Side-chain changes in an antibody Fv against a GIY-YIG domain protein

The surface covered by the starting antibody Fv is largely helical, with an adjoining strand, and mixes aliphatic side chains and tryptophans with charged residues. It belongs to a GIY-YIG domain-containing protein from Pseudomonadota. All structures and binding outcomes described here come from computation, and none has been measured.

Target sequence: MSKAASSWFVYMLECKGSRIYTGITVDVEARYAKHCSGQGAAFTRMHKPVRVVAVMPCADRSEASKAEAQLKKLLRPAKLLWAAEWPWVGP

Starting Fv: VH: QVQLQESGPGLVKPSQTLSLTCSFSGFSLSDPGVVVGWIRQPSGKGLEWLAHIDSDDDKSYNPSLKSRLTISKDTSKNQVSLKITSVTAADTAVYFCAHLRKKGPGRFYWGQGTLVTVSS VL: DIQMTQSTSSLSASVGDRVTITCRASQSIGFGLNWYQQKPGKAVKLLIYYTLILESGVPSRFSGSGSGTDYTLTISSLQQEDFATYFCQQLKSDTWTFGQGTKLEIK

This is the structural model for those sequences.
Amino acid sequence: MSKAASSWFVYMLECKGSRIYTGITVDVEARYAKHCSGQGAAFTRMHKPVRVVAVMPCADRSEASKAEAQLKKLLRPAKLLWAAEWPWVGP
Amino acid sequence: QVQLQESGPGLVKPSQTLSLTCSFSGFSLSDPGVVVGWIRQPSGKGLEWLAHIDSDDDKSYNPSLKSRLTISKDTSKNQVSLKITSVTAADTAVYFCAHLRKKGPGRFYWGQGTLVTVSS
Amino acid sequence: DIQMTQSTSSLSASVGDRVTITCRASQSIGFGLNWYQQKPGKAVKLLIYYTLILESGVPSRFSGSGSGTDYTLTISSLQQEDFATYFCQQLKSDTWTFGQGTKLEIK
């Protein structure tokens, strides 16, 4: 039997005050729920999440971490352009 | 880790068919969104894309060359092959095999290249 | 077809210089741009993919920027081993289109 490979994702949240949070995870829905409950990150406790706006699949955690680091350096207009390329329709 | 290796004839006579094979490891053509293709570089010149094939057997060809190109895959052998018909000296180049995944940021993997010379 | 133009075919610089290499797309390609390094007789080396992301093992003096149609590769402090030819590539469309290259030479 083959073992299913884990997928890693870089995601962006829109948060209160039109703020953008960038993170990585193996499970976007579970991670988003953690952010919404206040169990996610300091940023999303201070600025409550509104929705997941973008999700980019990555091959592994290393790729996701490198992408996350670079995306965090972008100014807001460039973050929104990036998010428009990776829309997440969610359940 | 992802590795790709080209093999080819080294020397081909004009008007013959050039056949190239890419053997790879670290991914499978049965995996969704896998793309494998071919790029060439004449000596001292730029890079020219030739063709690619994906895991769904969708093929794309460089329009300027497509009448001479045939790309195919053998999923069980982890191989992708390219044929170029009616070769001339203009087809002398280093030939590279390359790979990416469709639904990702475009991390591109290259083989080392194989030189093919078209000469009488 | 998307055309990729590197307007500078050759650039001279000294060790320690800050160098920028530019690439222009004929239409918007978003972030779908890669940068490569190639030395004579050597394989093509991926430096940066998706405009921004540094490949594993590539020194942090390399960085990429841009979006839309105008892109730059920056080397913040040029080293002896950085003298090479640099290519851009677009991956927005199914055609893997490359710039013609910029050769970085010692001054």

Numbering is sequential along each chain, not by an antibody scheme. Initially, light-chain Phe31 rests on target Leu81 and Trp82, while light-chain Tyr49, Tyr50, Leu52 and Ile53, in and beside CDR-L2, spread across the helical face. Heavy-chain Pro105 meets target Met56 on the strand. Each round is compared with the baseline, the best design up to that point.

Round 1 combines heavy-chain P32W with light-chain L91H and is predicted to boost binding. Neither position, in CDR-H1 and CDR-L3 respectively, touches the target consistently before or after, so contacts do not explain the gain. Both changes enter the baseline.

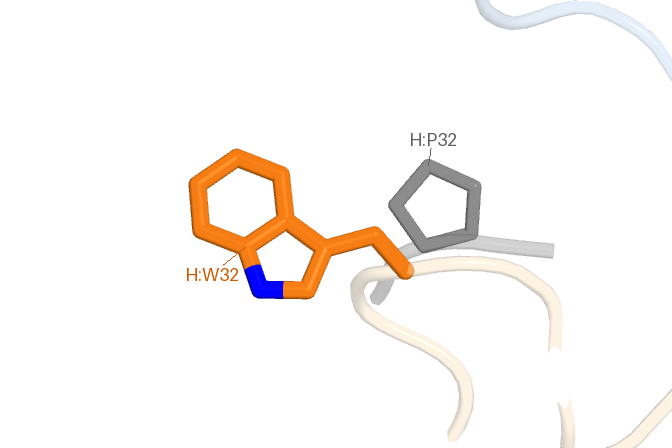
Heavy-chain P32W, with the old side chain gray and the new one orange; target residues, blue in close-ups, are too distant to appear here. Here and below, any dashes link polar atoms that lie close in one sampled model; only those that persist from model to model count as bonds in the text.

Round 2 introduces heavy-chain G33D with light-chain F31I and E55S, for a large predicted loss. In the baseline, light-chain Phe31 of CDR-L1 lies against target Leu74, Leu81 and Trp82, and its backbone hydrogen-bonds to Glu85. Light-chain Glu55 only grazes target Lys66, and heavy-chain Gly33 has no stable partner. The variant cannot be placed reliably, but isoleucine may cover the hydrophobic patch less well than a flat ring. The baseline stands.

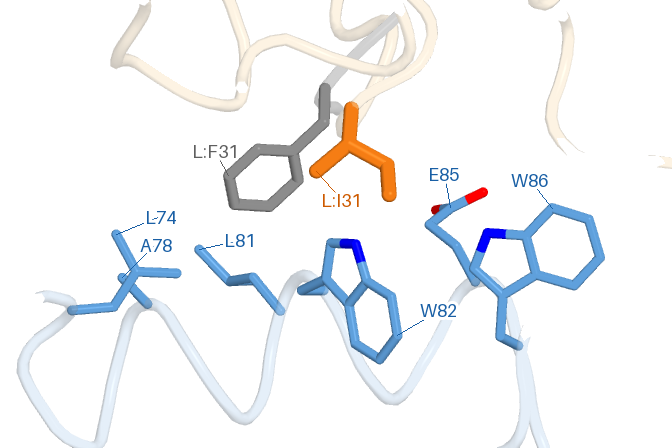
Light-chain F31I beside target Leu74, Leu81, Trp82 and Glu85.

In round 3, heavy-chain P105H and light-chain I53W are predicted to diminish binding greatly. Heavy-chain Pro105 of CDR-H3 contacts target Met56 and Glu63 in the baseline, and light-chain Ile53 fits against target Lys66 and Ala67. Bulky rings may crowd either site, although there is no dependable model of the complex to show it. Neither change is kept.

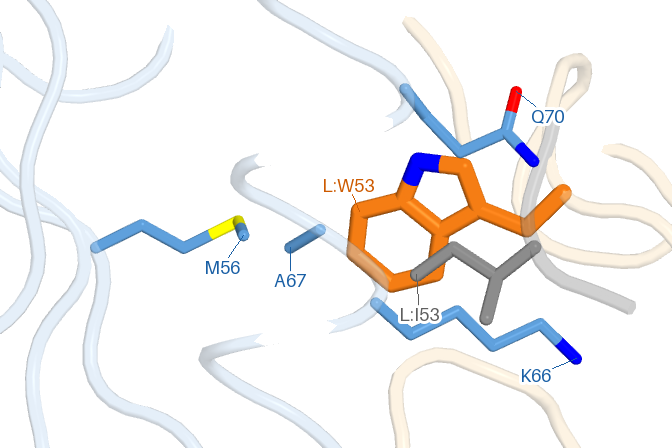
Light-chain I53W with target Met56, Lys66, Ala67 and Gln70.

Round 4, heavy-chain F108D with light-chain W96F, gives a predicted gain, and both are carried forward. These CDR-H3 and CDR-L3 positions have no persistent target contact in either form, which suggests an indirect effect on how the loops sit. Heavy-chain Trp32 now reaches target Ser6 and Pro57, and heavy-chain Ser30 forms a backbone-to-backbone hydrogen bond with target Ala4. In exchange, heavy-chain Pro105 leaves target Glu63, and light-chain Phe31 loses its contacts with target Leu81 and Glu85.

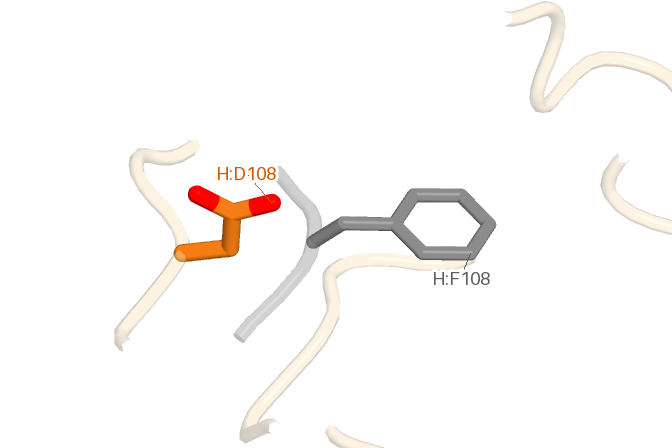
Heavy-chain F108D, with no target residue near enough to draw.

With heavy-chain W32D and light-chain K92Y, the round 5 variant is predicted to bind much worse and is set aside. Heavy-chain Trp32 spans target Ala5, Ser6, Pro57, Cys58 and Ala59, whereas the small, charged aspartate holds none of them. Light-chain Tyr92 offers target Glu85 a hydrogen bond in place of lysine's salt bridge. Heavy-chain Asp54 and Asp56 also lose salt bridges to target Lys3, and heavy-chain Pro105 parts from target Cys58. Lost packing and lost charge pairing could both contribute.

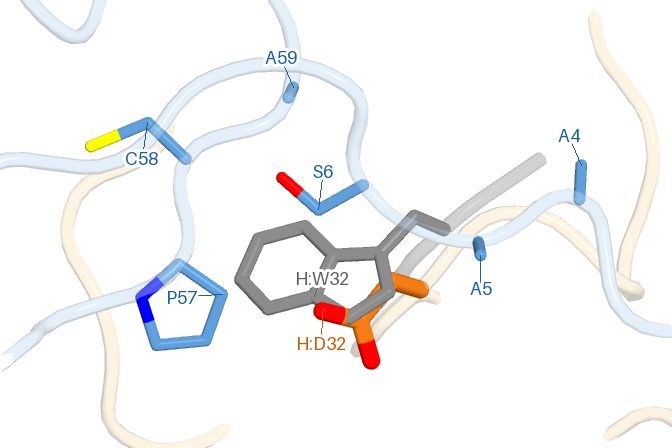
Heavy-chain W32D with target Ala4 to Ser6 and Pro57 to Ala59.

Round 6 makes the heavy-chain changes D31N, S55L and D56T, leaving predicted binding about the same. Asn31 gives up a faint contact with target Ala4. In CDR-H2, Leu55 lies on target Met1 where serine had only brushed Lys3, and heavy-chain Thr56 touches target Lys3 without aspartate's salt bridge. The new packing may offset the lost ion pair, or this end of the target may matter little. The baseline is retained.

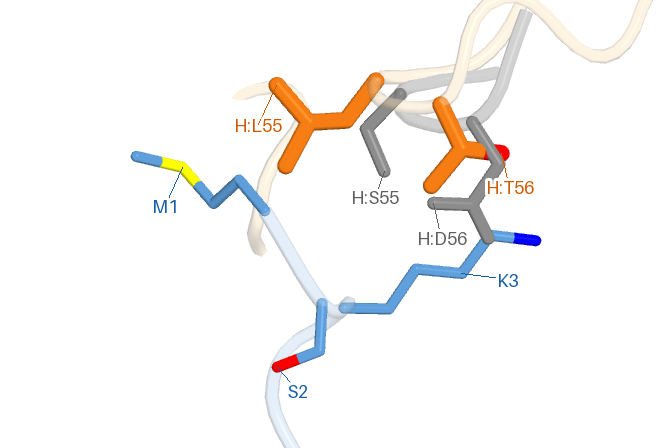
Heavy-chain S55L and D56T near target Met1, Ser2 and Lys3.

Light-chain F31W and I53V, in round 7, bring a large predicted loss and are dropped. The baseline phenylalanine contacts target Leu74 and Trp82, and the isoleucine contacts target Lys66 and Ala67. No convincing arrangement emerges for the variant. Tryptophan may be too large for the first site, or valine too short for the second.

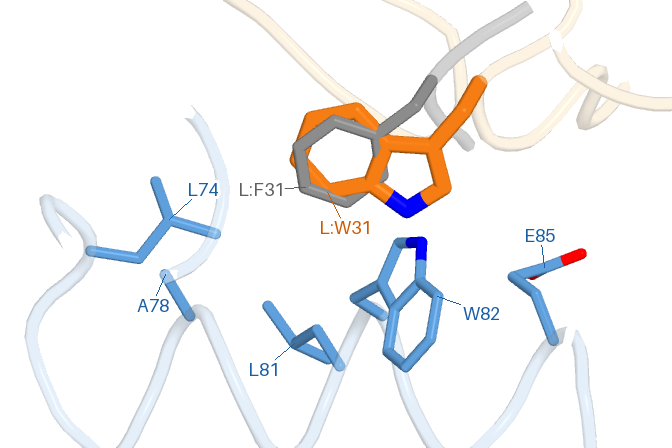
Light-chain F31W among target Leu74, Ala78, Leu81 and Trp82.

Round 8 pairs heavy-chain P105N with light-chain Y49Q and is predicted to diminish binding sharply. The asparagine keeps proline's contacts with target Met56 and Cys58, adds backbone hydrogen bonds with Pro57 and Ala59, and also bonds to Glu63. At the light-chain framework position, glutamine preserves tyrosine's hydrogen bond to target Glu63 but not its packing.

Nearby, light-chain Tyr50 gains packing with target Trp86 but loses Met56 and its hydrogen bond to Trp82. Light-chain Phe31 shifts from target Leu74 to Leu81, and light-chain Glu55 comes close to the like charge of target Glu63. These disturbances plausibly outweigh the new hydrogen bonds, and the baseline stays.

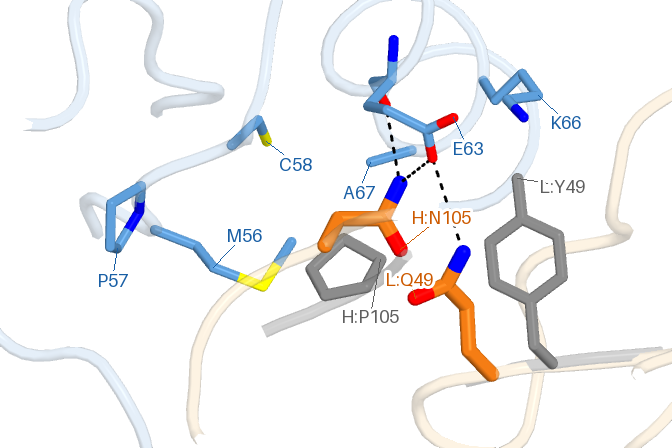
Heavy-chain P105N and light-chain Y49Q with target Met56, Pro57, Cys58 and Glu63.

For round 9, heavy-chain S55R and R101S join light-chain F31L, and the design is predicted to bind far worse. Heavy-chain Ser55 and Arg101 only skim target Lys3 and Ala59, respectively, in the baseline. Removing the light-chain ring from target Leu74 and Trp82 is therefore a plausible cause, but the variant's placement is too uncertain to tell. All three changes are discarded.

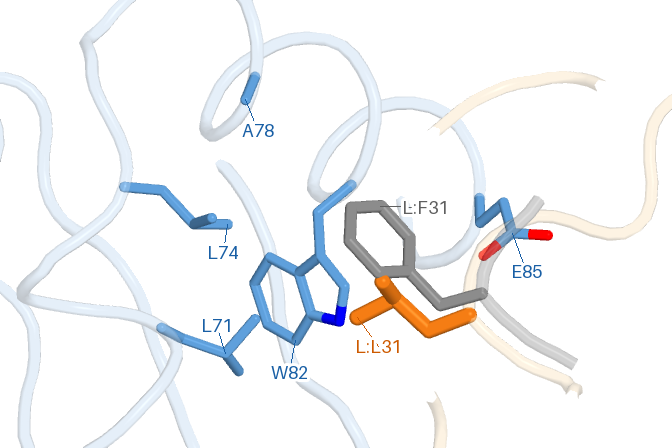
Light-chain F31L, overlaid on the earlier design's pose, near target Leu74, Ala78 and Trp82.

Round 10 combines heavy-chain P105I with light-chain G32A and E55D, for a predicted gain. The isoleucine keeps proline's contact with target Met56, though not Cys58, and forms backbone-to-backbone hydrogen bonds with target Pro57 and Ala59. Unlike proline, it has an amide hydrogen to donate, and its nonpolar side chain suits methionine. Neither light-chain position contacts the target consistently before or after, though either could help indirectly.

Heavy-chain Arg101 also settles on target Ala59, and the backbone of heavy-chain Arg107 bonds to target Glu63. Meanwhile, heavy-chain Ser30 loses its bond to target Ala4, and heavy-chain Trp32 withdraws from target Cys58 and Ala59. All three changes pass into the baseline.

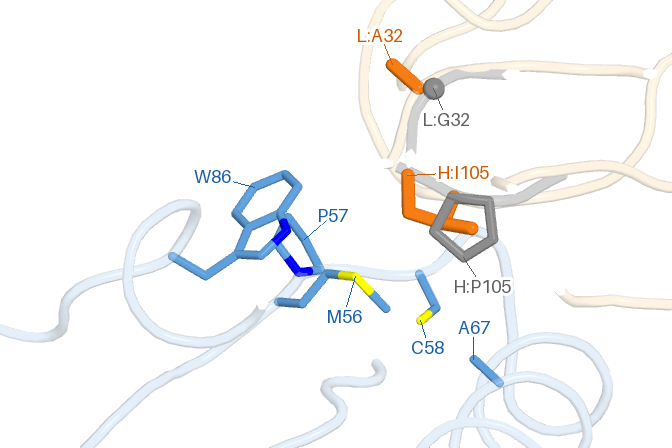
Heavy-chain P105I and light-chain G32A with target Met56, Pro57, Cys58 and Trp86.

In round 11, heavy-chain W32P and G33D are predicted to diminish binding greatly and are not adopted. The tryptophan covers target Ala4, Ala5, Ser6 and Pro57, and proline keeps none of this, while heavy-chain position 33 remains without a steady partner. Light-chain Tyr49 gains a hydrogen bond to target Lys66, but heavy-chain Arg107 loses its bond to target Glu63. The broad indole ring appears to have become important since its introduction.

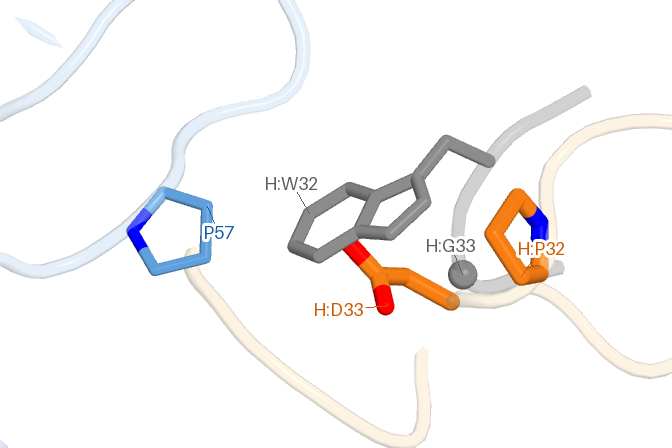
Heavy-chain W32P and G33D near target Pro57, with the old binder overlaid on the new pose.

Round 12 tests light-chain F31L and Y49R, with a large predicted loss that leaves the baseline in place. The changes remove one ring from target Trp82 and another that both leans on and hydrogen-bonds to target Glu63. Arginine could in principle pair with that glutamate, but no reliable complex is obtained, suggesting that opposite charge cannot make up for the two rings.

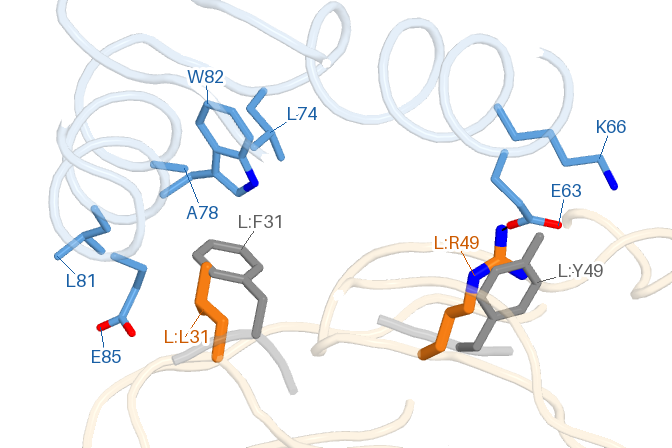
Light-chain F31L and Y49R with target Glu63, Lys66, Leu74 and Trp82.

Heavy-chain L29F and R101K make up round 13, which is predicted to bind much worse. Position 29 has no lasting target contact either way, while lysine keeps arginine's charge but loses its contact with target Ala59. Heavy-chain Ile105 gains a contact with target Ala67, yet the backbone bonds from CDR-H3 to target Pro57, Ala59 and Glu63 all disappear. Either change might unseat this loop, and neither is kept.

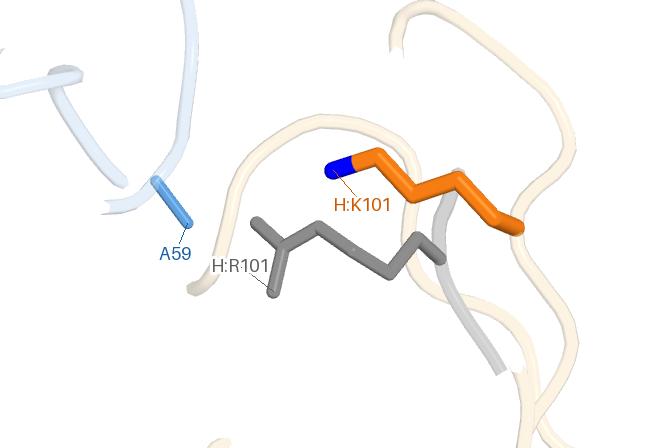
Heavy-chain R101K beside target Ala59.

Round 14, heavy-chain W32P with D56E, produces a large predicted loss. Proline again gives up tryptophan's contacts with target Ala4 to Ser6 and Pro57, and the bond between heavy-chain Arg107 and target Glu63 is again absent. Neither acid at heavy-chain position 56 engages the target steadily, so the missing tryptophan is the likelier cause. The baseline is unchanged.

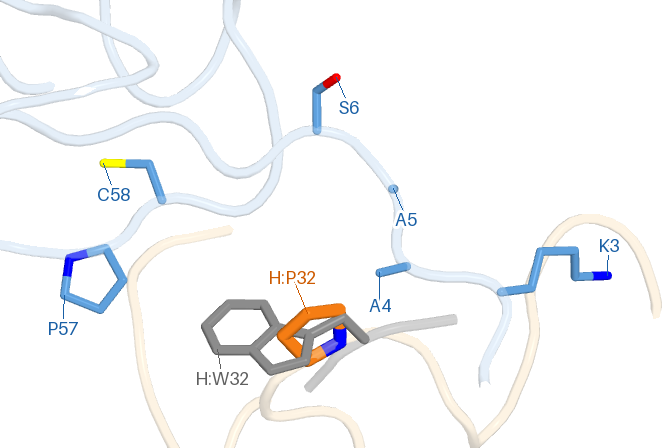
Heavy-chain W32P with target Lys3 to Ser6, Pro57 and Cys58.

Round 15 introduces heavy-chain S55Q and R101F with light-chain Y50I and is predicted to diminish binding severely. In the baseline, light-chain Tyr50 lies against target Met56 and Trp82 and hydrogen-bonds to Trp82 and Trp86, bonds that an isoleucine side chain cannot make. Heavy-chain Arg101 touches target Ala59, while heavy-chain Ser55 has no regular partner. The variant has no trustworthy placement, so tyrosine's role remains an inference. The changes are dropped.

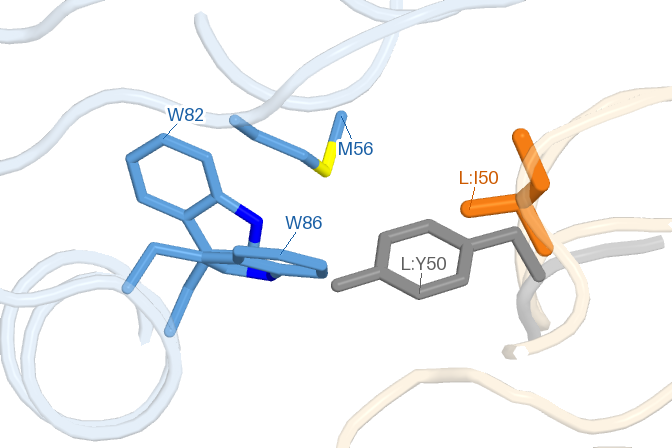
Light-chain Y50I, overlaid on the earlier design's pose, with target Met56, Trp82 and Trp86.

Carrying heavy-chain D56W and light-chain Y49N and I53Q, the round 16 design is predicted to bind far worse and is not retained. Its position on the target is unresolved. Asparagine may be too short to reproduce tyrosine's contacts with target Glu63, and polar glutamine may fit target Ala67 and the stem of Lys66 less well than isoleucine. The replaced heavy-chain aspartate has no stable contact to lose.

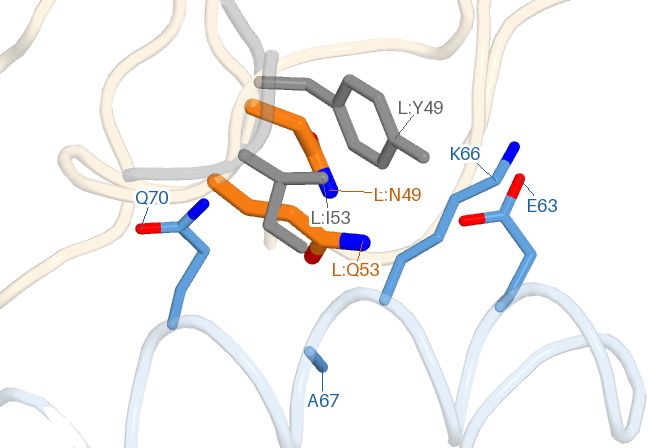
Light-chain I53Q and Y49N, overlaid on the earlier design's pose, with target Glu63, Lys66, Ala67 and Gln70.

In round 17, heavy-chain S55G and light-chain L52Y give a large predicted loss, and the baseline holds. The heavy-chain position has no steady contact in either form. Light-chain Leu52 contacts target Gln70 and Leu74, whereas tyrosine meets Leu74 and Trp82. Light-chain Tyr50 loses its hydrogen bond to target Trp82, and light-chain Ile53 leaves target Lys66, suggesting that the larger ring displaces CDR-L2. New contacts from heavy-chain Ile105 to target Cys58, and from light-chain Phe31 to target Leu81 and Glu85, apparently do not compensate.

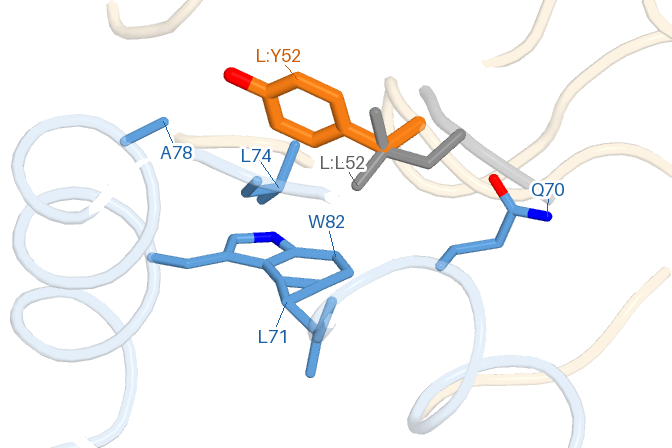
Light-chain L52Y with target Gln70, Leu74 and Trp82.

The best design overall is that of round 10, which is predicted to bind far better than the start, with a confidently modelled interface. It carries heavy-chain P32W, P105I and F108D, and light-chain G32A, E55D, L91H and W96F.

Final Fv: VH: QVQLQESGPGLVKPSQTLSLTCSFSGFSLSDWGVVVGWIRQPSGKGLEWLAHIDSDDDKSYNPSLKSRLTISKDTSKNQVSLKITSVTAADTAVYFCAHLRKKGIGRDYWGQGTLVTVSS VL: DIQMTQSTSSLSASVGDRVTITCRASQSIGFALNWYQQKPGKAVKLLIYYTLILDSGVPSRFSGSGSGTDYTLTISSLQQEDFATYFCQQHKSDTFTFGQGTKLEIK

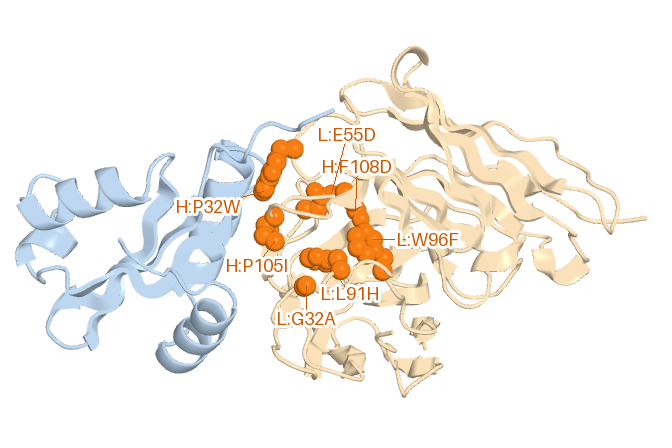
The whole final complex, with the target pale blue, the binder pale orange and side chains that differ from the start as orange spheres.

On the helical face of this target, the predictions favor keeping the original light-chain contact residues. These are an aromatic Phe31 against target Trp82, Tyr49 with both ring and hydroxyl for target Glu63, and Tyr50 among target Met56, Trp82 and Trp86. The aliphatic light-chain Leu52 and Ile53 cover target Lys66, Ala67, Gln70 and Leu74, and the positive light-chain Lys92 pairs with target Glu85.

Along the strand and neighboring loops, they favor a broad heavy-chain Trp32 over target Ala4 to Ser6 and Pro57. They also favor a nonpolar heavy-chain Ile105 on target Met56, with its backbone free to bond to Pro57 and Ala59, flanked by heavy-chain Arg101 at target Ala59 and the heavy-chain Arg107 backbone at target Glu63. Positions without direct contact are worth exploring, since they feature in every predicted gain.

The predictions disfavor replacing the contacting aromatic rings, resizing light-chain Leu52 or Ile53, and adding hydrogen bonds at the expense of existing packing. Because every round combines changes, these preferences are better supported as a pattern than at any single position.